Researcher: This site on a DUF4494 domain-containing protein mixes charged side chains, nonpolar patches and exposed backbone. A minibinder has to satisfy all of them while displacing water.

The target sequence is MIYCQVKARLDKVQEDGSLKQVSEVYLVETDCFGVAERTVQEYIAPTASGDFDIVAIARKNYAEVLRGQEDAAEKWFHCKLNLVTLDEKSGREKKSPFDLLVNADTAMDAHKRVDEHMKGSISDYIVEKVEETKILEVFAEK

The starting binder is GLENLPDELAAHIDEDGDIIIVLYDPAAPYPSPENQIVNAERDGDEFDILVFAPGDLDAPPKRLTAKTLDEIIAIAKAAV

Computed backbone of the complex, before any changes:
């Protein structure tokens, strides 16, 4: 599964009628930067009050994206994990890093969702970090 | 700095200090995930770095850290 993070720069009309440049971040499940760009452009364009530009597209390495269930949460959290296994040859612990992106309203809820997702895992794991992202929306594969 | 970047690579540094290095391909006029060699995300005083295999979207990226742009450029040069 390939994810493209798309950064946009937009002009937003303020309450006093002036324009202010703001940055927005999106994630698109696609293996094509053109699809990622178009997806975000089509999302922004109907509500844009001024000019906007796509200023960056970056490939991201999330192992999974835990989307909203019945009620979508407002925020997306980057969770850094390590699977902890035993290296049979050396007898030492081996840490295998991986990342999850989690829809949640708080870091505590994101961590809880990680624990629920990892329930039944035969490997031990450590949640090293839970960090709120600037991602506003995640778009599924088309 | 960026003066050490080979002609076949191009770099973008955004307002957050995140860095993307791509393999420039004159035969492919549009950027694609296959051309992205390095994604470096700033994390405090360091960068968390993903290094992608050129032209192989199925290969898992390598994970590295670096502290400076020059280290990131060296990583990108070694990847191509």
């Amino acid at each position: 599964m390939i994810y493209c993070q798309v950064k946009a720069r937009l002009d937003k009309v303020q309450e006093d009628g002036s324009l202010k440049q703001v940055s927005e971040v999106y994630l698109v499940e696609t293996d094509c930067f053109g699809v990622a760009e178009r997806t975000v452009q089509e999302y922004i364009a109907p509500t844009a009050s001024g000019d906007f530009d796509i200023v960056a597209i970056a490939r991201k390495n999330y192992a999974e994206v835990l989307r909203g269930q019945e009620d979508a949460a407002e925020k997306w959290f980057h969770c850094k994990l390590n699977l902890v296994t035993l290296d049979e040859k050396s007898g030492r612990e081996k840490k295998s890093p991986f990342d999850l992106l989690v829809n949640a309203d708080t870091a505590m809820d994101a961590h809880k969702r990680v624990d629920e997702h990892m329930k039944g895992s035969i490997s031990d794991y450590i949640v090293e970090k839970v960090e709120e992202t600037k991602i506003l929306e995640v778009f599924a594969e088309k | 700095g960026l003066e050490n970047l080979p002609d076949e690579l191009a770099a973008h540094i955004d307002e957050d200090g995140d860095i993307i290095i791509v393999l420039y391909d004159p035969a492919a006029p549009y950027p694609s995930p296959e051309n992205q060699i390095v994604n470096a995300e700033r994390d405090g005083d360091e960068f968390d770095i993903l290094v992608f295999a050129p032209g192989d979207l199925d290969a898992p990226p390598k994970r590295l850290t670096a502290k400076t742009l020059d280290e990131i450029i060296a990583i990108a040069k070694a990847a191509v």

What does the mutation F52→Y do on the binder's fourth strand, where F52 rests against target R59?

Modeller: All structures and binding effects here are computed estimates, untested by experiment. This variant scores level with the starting design, which remains the template, meaning the best design so far. Tyrosine keeps the R59 contact, and its hydroxyl apparently adds little.

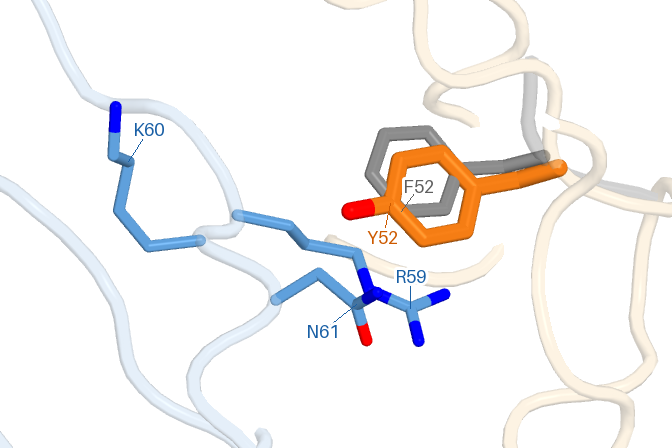
F52→Y beside target R59, K60 and N61, with the old side chain gray, the new one orange and target residues blue. Dashes in these pictures mark polar contacts in a single prediction; a bond that most other predictions lack is treated as absent in the text.

Researcher: N39, on the third strand, hydrogen-bonds to the backbone of target R59. What about N39→D?

Modeller: The ranking holds steady, and the template stays. Aspartate trades that bond for a salt bridge with target K60, probably an even exchange.

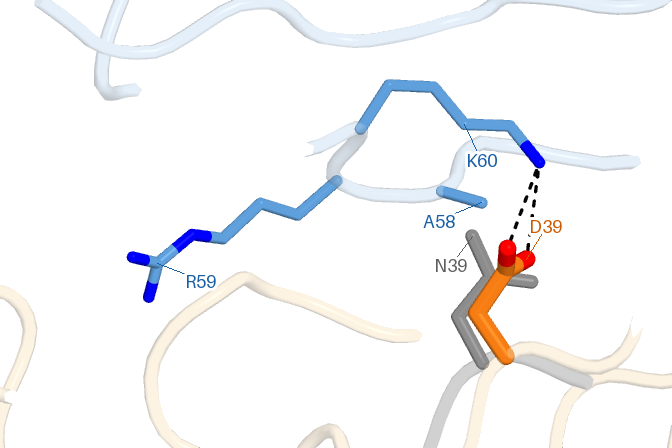
N39→D near target A58, R59 and K60.

Researcher: Loop residue Q36 hydrogen-bonds to the backbone of target I57 and R59 and lies against A58 and R59. And Q36→R?

Modeller: It scores far below the template. No reliable binding arrangement emerges, so the new contacts are unknown.

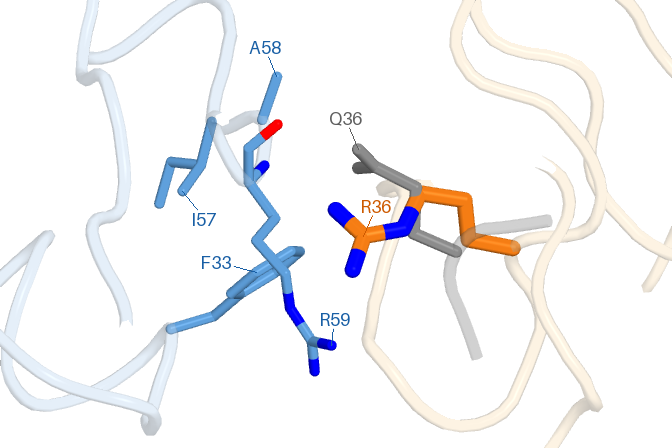
Q36→R near target I57, A58 and R59.

Researcher: What if Q36→K replaces that same amide?

Modeller: This too ranks far lower, with an uncertain placement. Both replacements are long and positive, which may suit neither the space nor the neighbouring target R59.

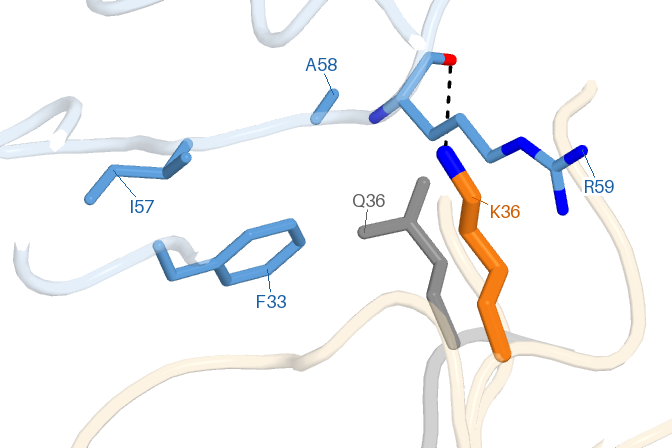
Q36→K near target I57, A58 and R59.

Researcher: The binder's P33, in the same loop, touches target D31 and F33. How does P33→T fare?

Modeller: Computed binding is essentially unchanged, so the template stands. Threonine keeps those contacts and hydrogen-bonds to the D31 backbone, perhaps only replacing a bond to water.

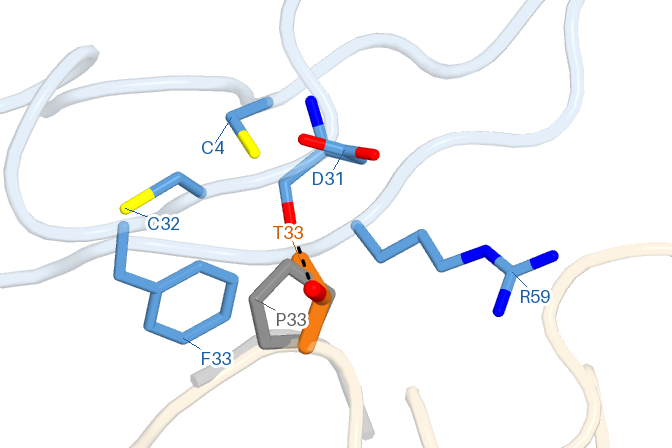
P33→T beside target D31 and F33.

Researcher: D48, on the fourth strand, forms a salt bridge with target K80. What follows from D48→Q?

Modeller: The modelled interface deteriorates. Glutamine only grazes K80, and the binder's N39 loses its backbone bond. The missing charge is the likely cause.

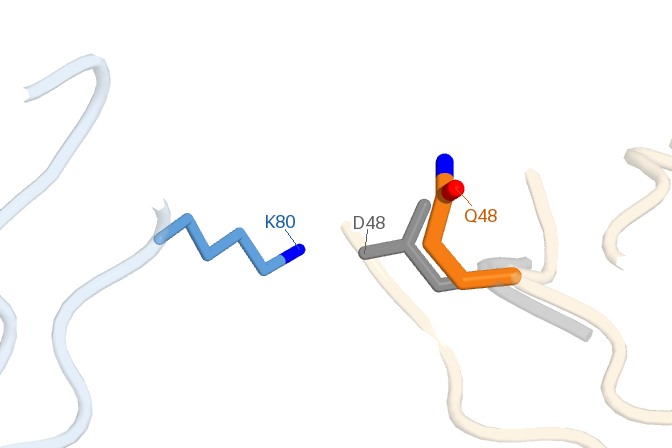
D48→Q beside target K80.

Researcher: Loop residue D16 pairs with target K7 and K134. What about D16→N?

Modeller: That is expected to hurt. Asparagine hardly reaches either lysine, and the binder's D18 also loses K7. The shape is similar, so charge probably matters here.

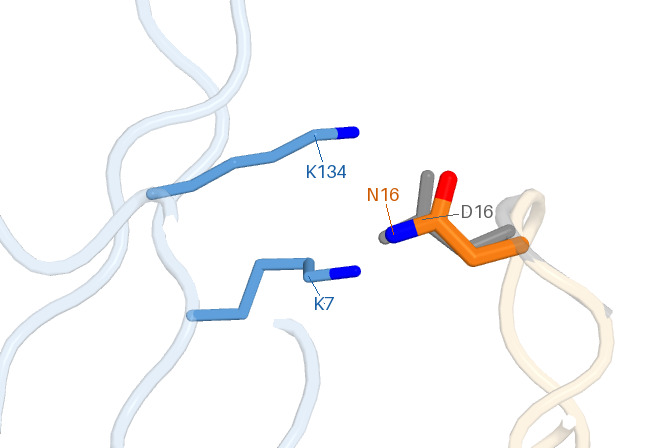
D16→N near target K7 and K134.

Researcher: And P33→G, removing the ring that touches target D31 and F33?

Modeller: It ranks higher and becomes the template. The binder's G33 and P31 now form backbone-to-backbone hydrogen bonds with target I57, while its Y30 settles on target V55 and I57. Glycine's flexibility plausibly lets the loop reseat, outweighing a lost bond from binder H12 to target V55.

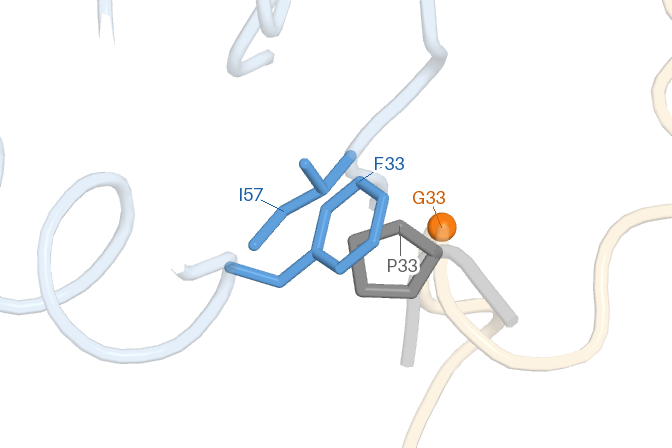
P33→G near target F33 and I57, with the old binder laid onto the new pose.

Researcher: In this template, third-strand D43 bridges target K80 and K129. What does D43→N do?

Modeller: Computed binding goes down sharply. Asparagine manages a hydrogen bond to K129, which seems a poor substitute for a negative charge between lysines.

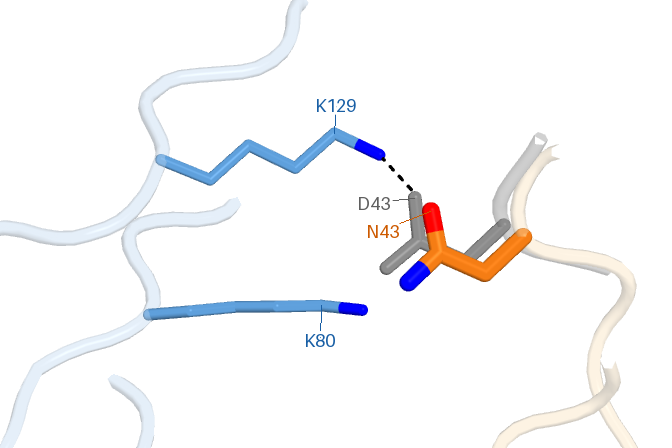
D43→N near target K80 and K129.

Researcher: Second-strand I20 rests on target A58, and G33 bonds to the target I57 backbone. What about I20→K + G33→S?

Modeller: The pair scores far below the template. K20 reaches target F33 and the I57 backbone, while S33 bonds to the target D31 backbone. The binder's Y30 and P31 lose their hold around target I57. That rearrangement may explain the drop, but either mutation could cause it.

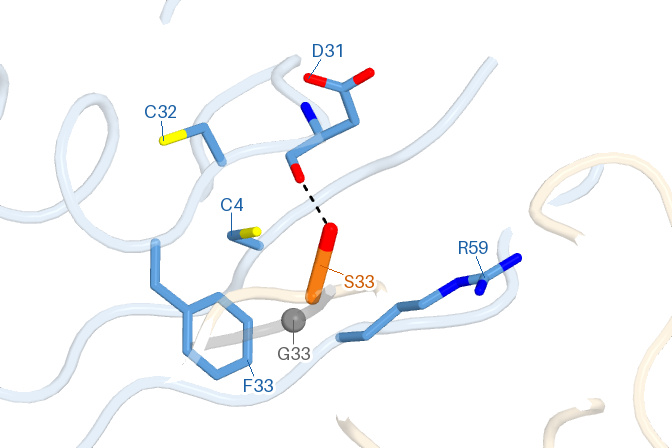
G33→S near target D31, F33 and R59, with the old binder laid onto the new pose.

Researcher: Next is D43→N + L50→E, changing the partner of target K80 and K129 and a fourth-strand leucine against target N61.

Modeller: The modelled interface deteriorates badly. N43 again keeps only a hydrogen bond to K129, and E50 brings negative charge near target D99. Repulsion is plausible, but D43→N alone already causes a large drop, so the glutamate's share is unknown.

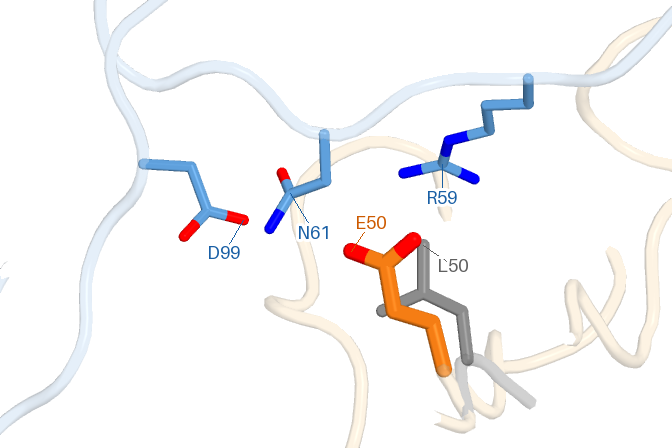
L50→E near target R59, N61 and D99.

Researcher: What about L50→T alone, at that contact with target N61?

Modeller: Computed binding goes up, and this becomes the template. Threonine still touches N61, while binder D16 loses target K7 and binder Q36 and N39 each give up a backbone bond. The contacts don't explain the gain.

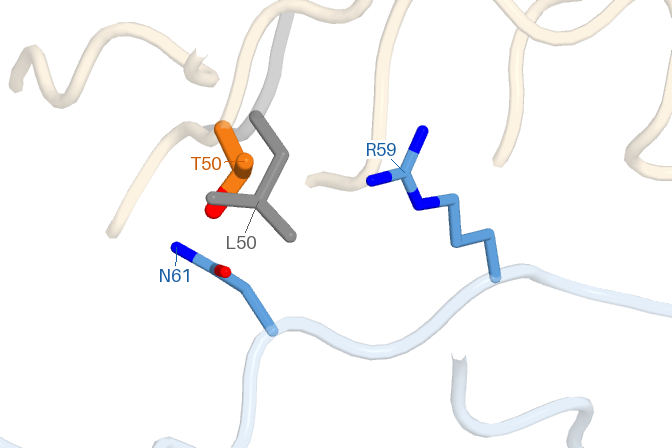
L50→T beside target R59 and N61.

Researcher: Loop residue E34 touches target F33, and D48 pairs with target K80 while sitting near D99. How does E34→Y + D48→N do?

Modeller: It ranks far lower. Y34 finds no lasting partner, N48 only brushes K80, and binder Y30 leaves target I54, V55 and A56. Losing the charge at 48 fits the glutamine result, though the mutations can't be separated.

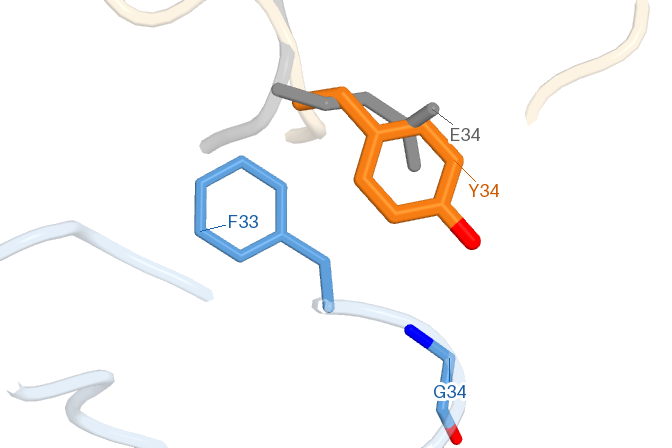
E34→Y near target F33 and G34.

Researcher: The binder's P31 bonds through its backbone to target I57. What does P31→S change?

Modeller: The variant scores below the template. Serine makes no stable contact, and binder Y30 slips off target E37, I54 and V55. Proline's rigidity may hold this part of the loop in position.

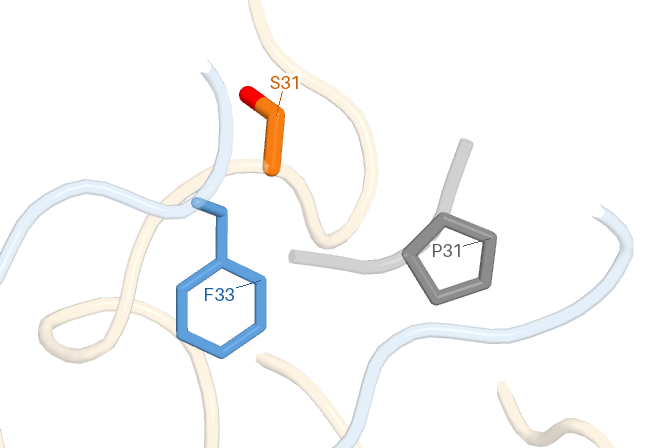
P31→S near target F33, with the old binder laid onto the new pose.

Researcher: T50 touches target N61, and F52 touches target R59. What about T50→F + F52→Y?

Modeller: The modelled interface improves, giving a new template. Both positions keep their partners, and binder E15 gains a hydrogen bond to target S23. F52→Y was neutral earlier, which hints that a broader ring at 50 helps, but neither mutation is isolated on this background.

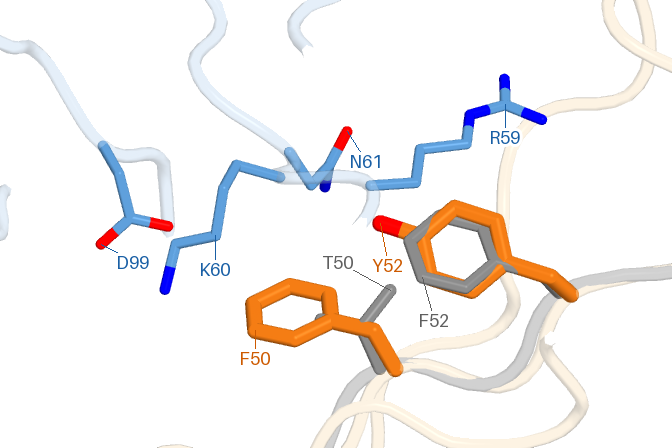
T50→F + F52→Y near target R59, K60, N61 and D99.

Researcher: E34 touches target F33. Fifth-strand R63 lies on target P97 and pairs with D99, close to the positive K80. And E34→D + R63→Q?

Modeller: Together they are expected to hurt considerably. D34 still touches F33 and Q63 still touches P97, but the D99 salt bridge goes, as does the bond from binder G33 to target I57. Those losses may outweigh any relief of repulsion from K80, and neither mutation can be singled out.

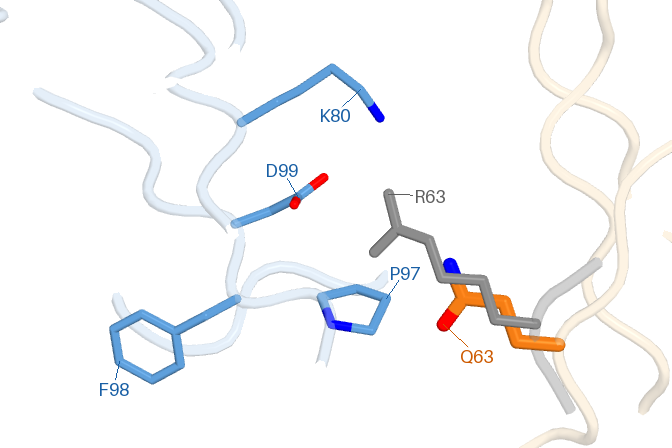
R63→Q near target K80, P97 and D99.

Researcher: First-strand D14 lies against target K7 and forms a salt bridge with it. What happens with D14→I?

Modeller: It ranks lower. Isoleucine touches target A56 instead, binder E15 takes over K7, and G33 loses its backbone bond. The nonpolar contact apparently doesn't repay the disruption.

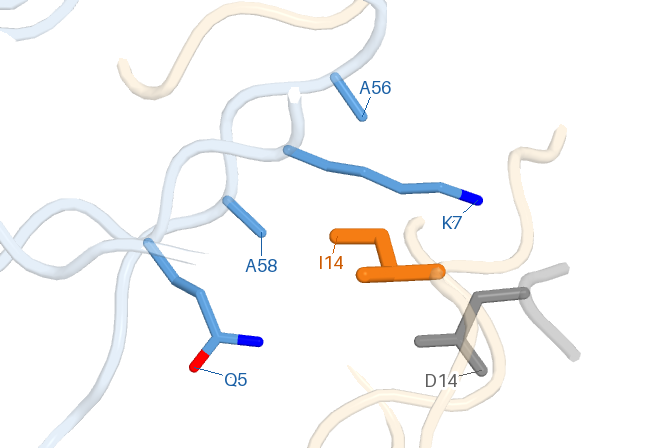
D14→I near target K7, A56 and A58.

Researcher: How does P31→S fare on the present template, where proline still bonds to target I57?

Modeller: Computed binding goes down steeply. Serine again has no steady partner, and binder Y30 loses its hydrogen bond to target E37 and its packing on E37 and I54. This again suggests that proline positions its neighbour.

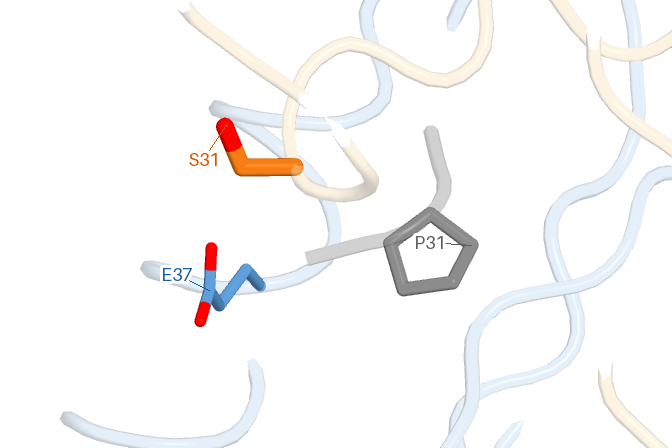
P31→S near target E37, with the old binder laid onto the new pose.

Researcher: Which design comes out best overall?

Modeller: The one carrying P33→G + L50→F + F52→Y. It ranks far above the start, and its predicted interface is confident.

Its sequence is GLENLPDELAAHIDEDGDIIIVLYDPAAPYPSGENQIVNAERDGDEFDIFVYAPGDLDAPPKRLTAKTLDEIIAIAKAAV

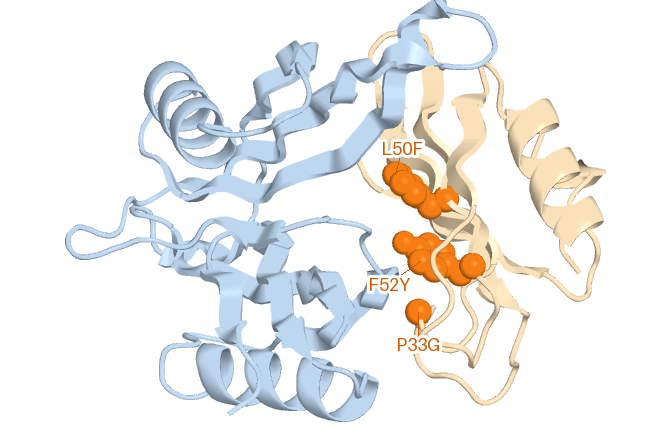
The final complex, with the target pale blue, the binder pale orange and side chains that differ from the start as orange spheres.

Researcher: So what does this target want from a binder?

Modeller: The predictions favor a loop that meets the target's I57 backbone, with proline at binder position 31, glycine at 33 and Y30 spread across target E37 and I54 through I57. They favor acidic side chains facing the target's lysines: D14 for K7, D16 for K134, D43 for K80 and K129, and D48 for K80. The best design also keeps glutamine at 36, places aromatic rings at 50 and 52 against target N61 and R59, and pairs R63 with target D99, though the evidence for the rings and the arginine comes from paired mutations.

The predictions argue against neutralizing those aspartates, putting a long positive side chain at 36, or replacing P31 with serine. An added hydrogen bond or salt bridge does not by itself guarantee a predicted gain, so check what it displaces.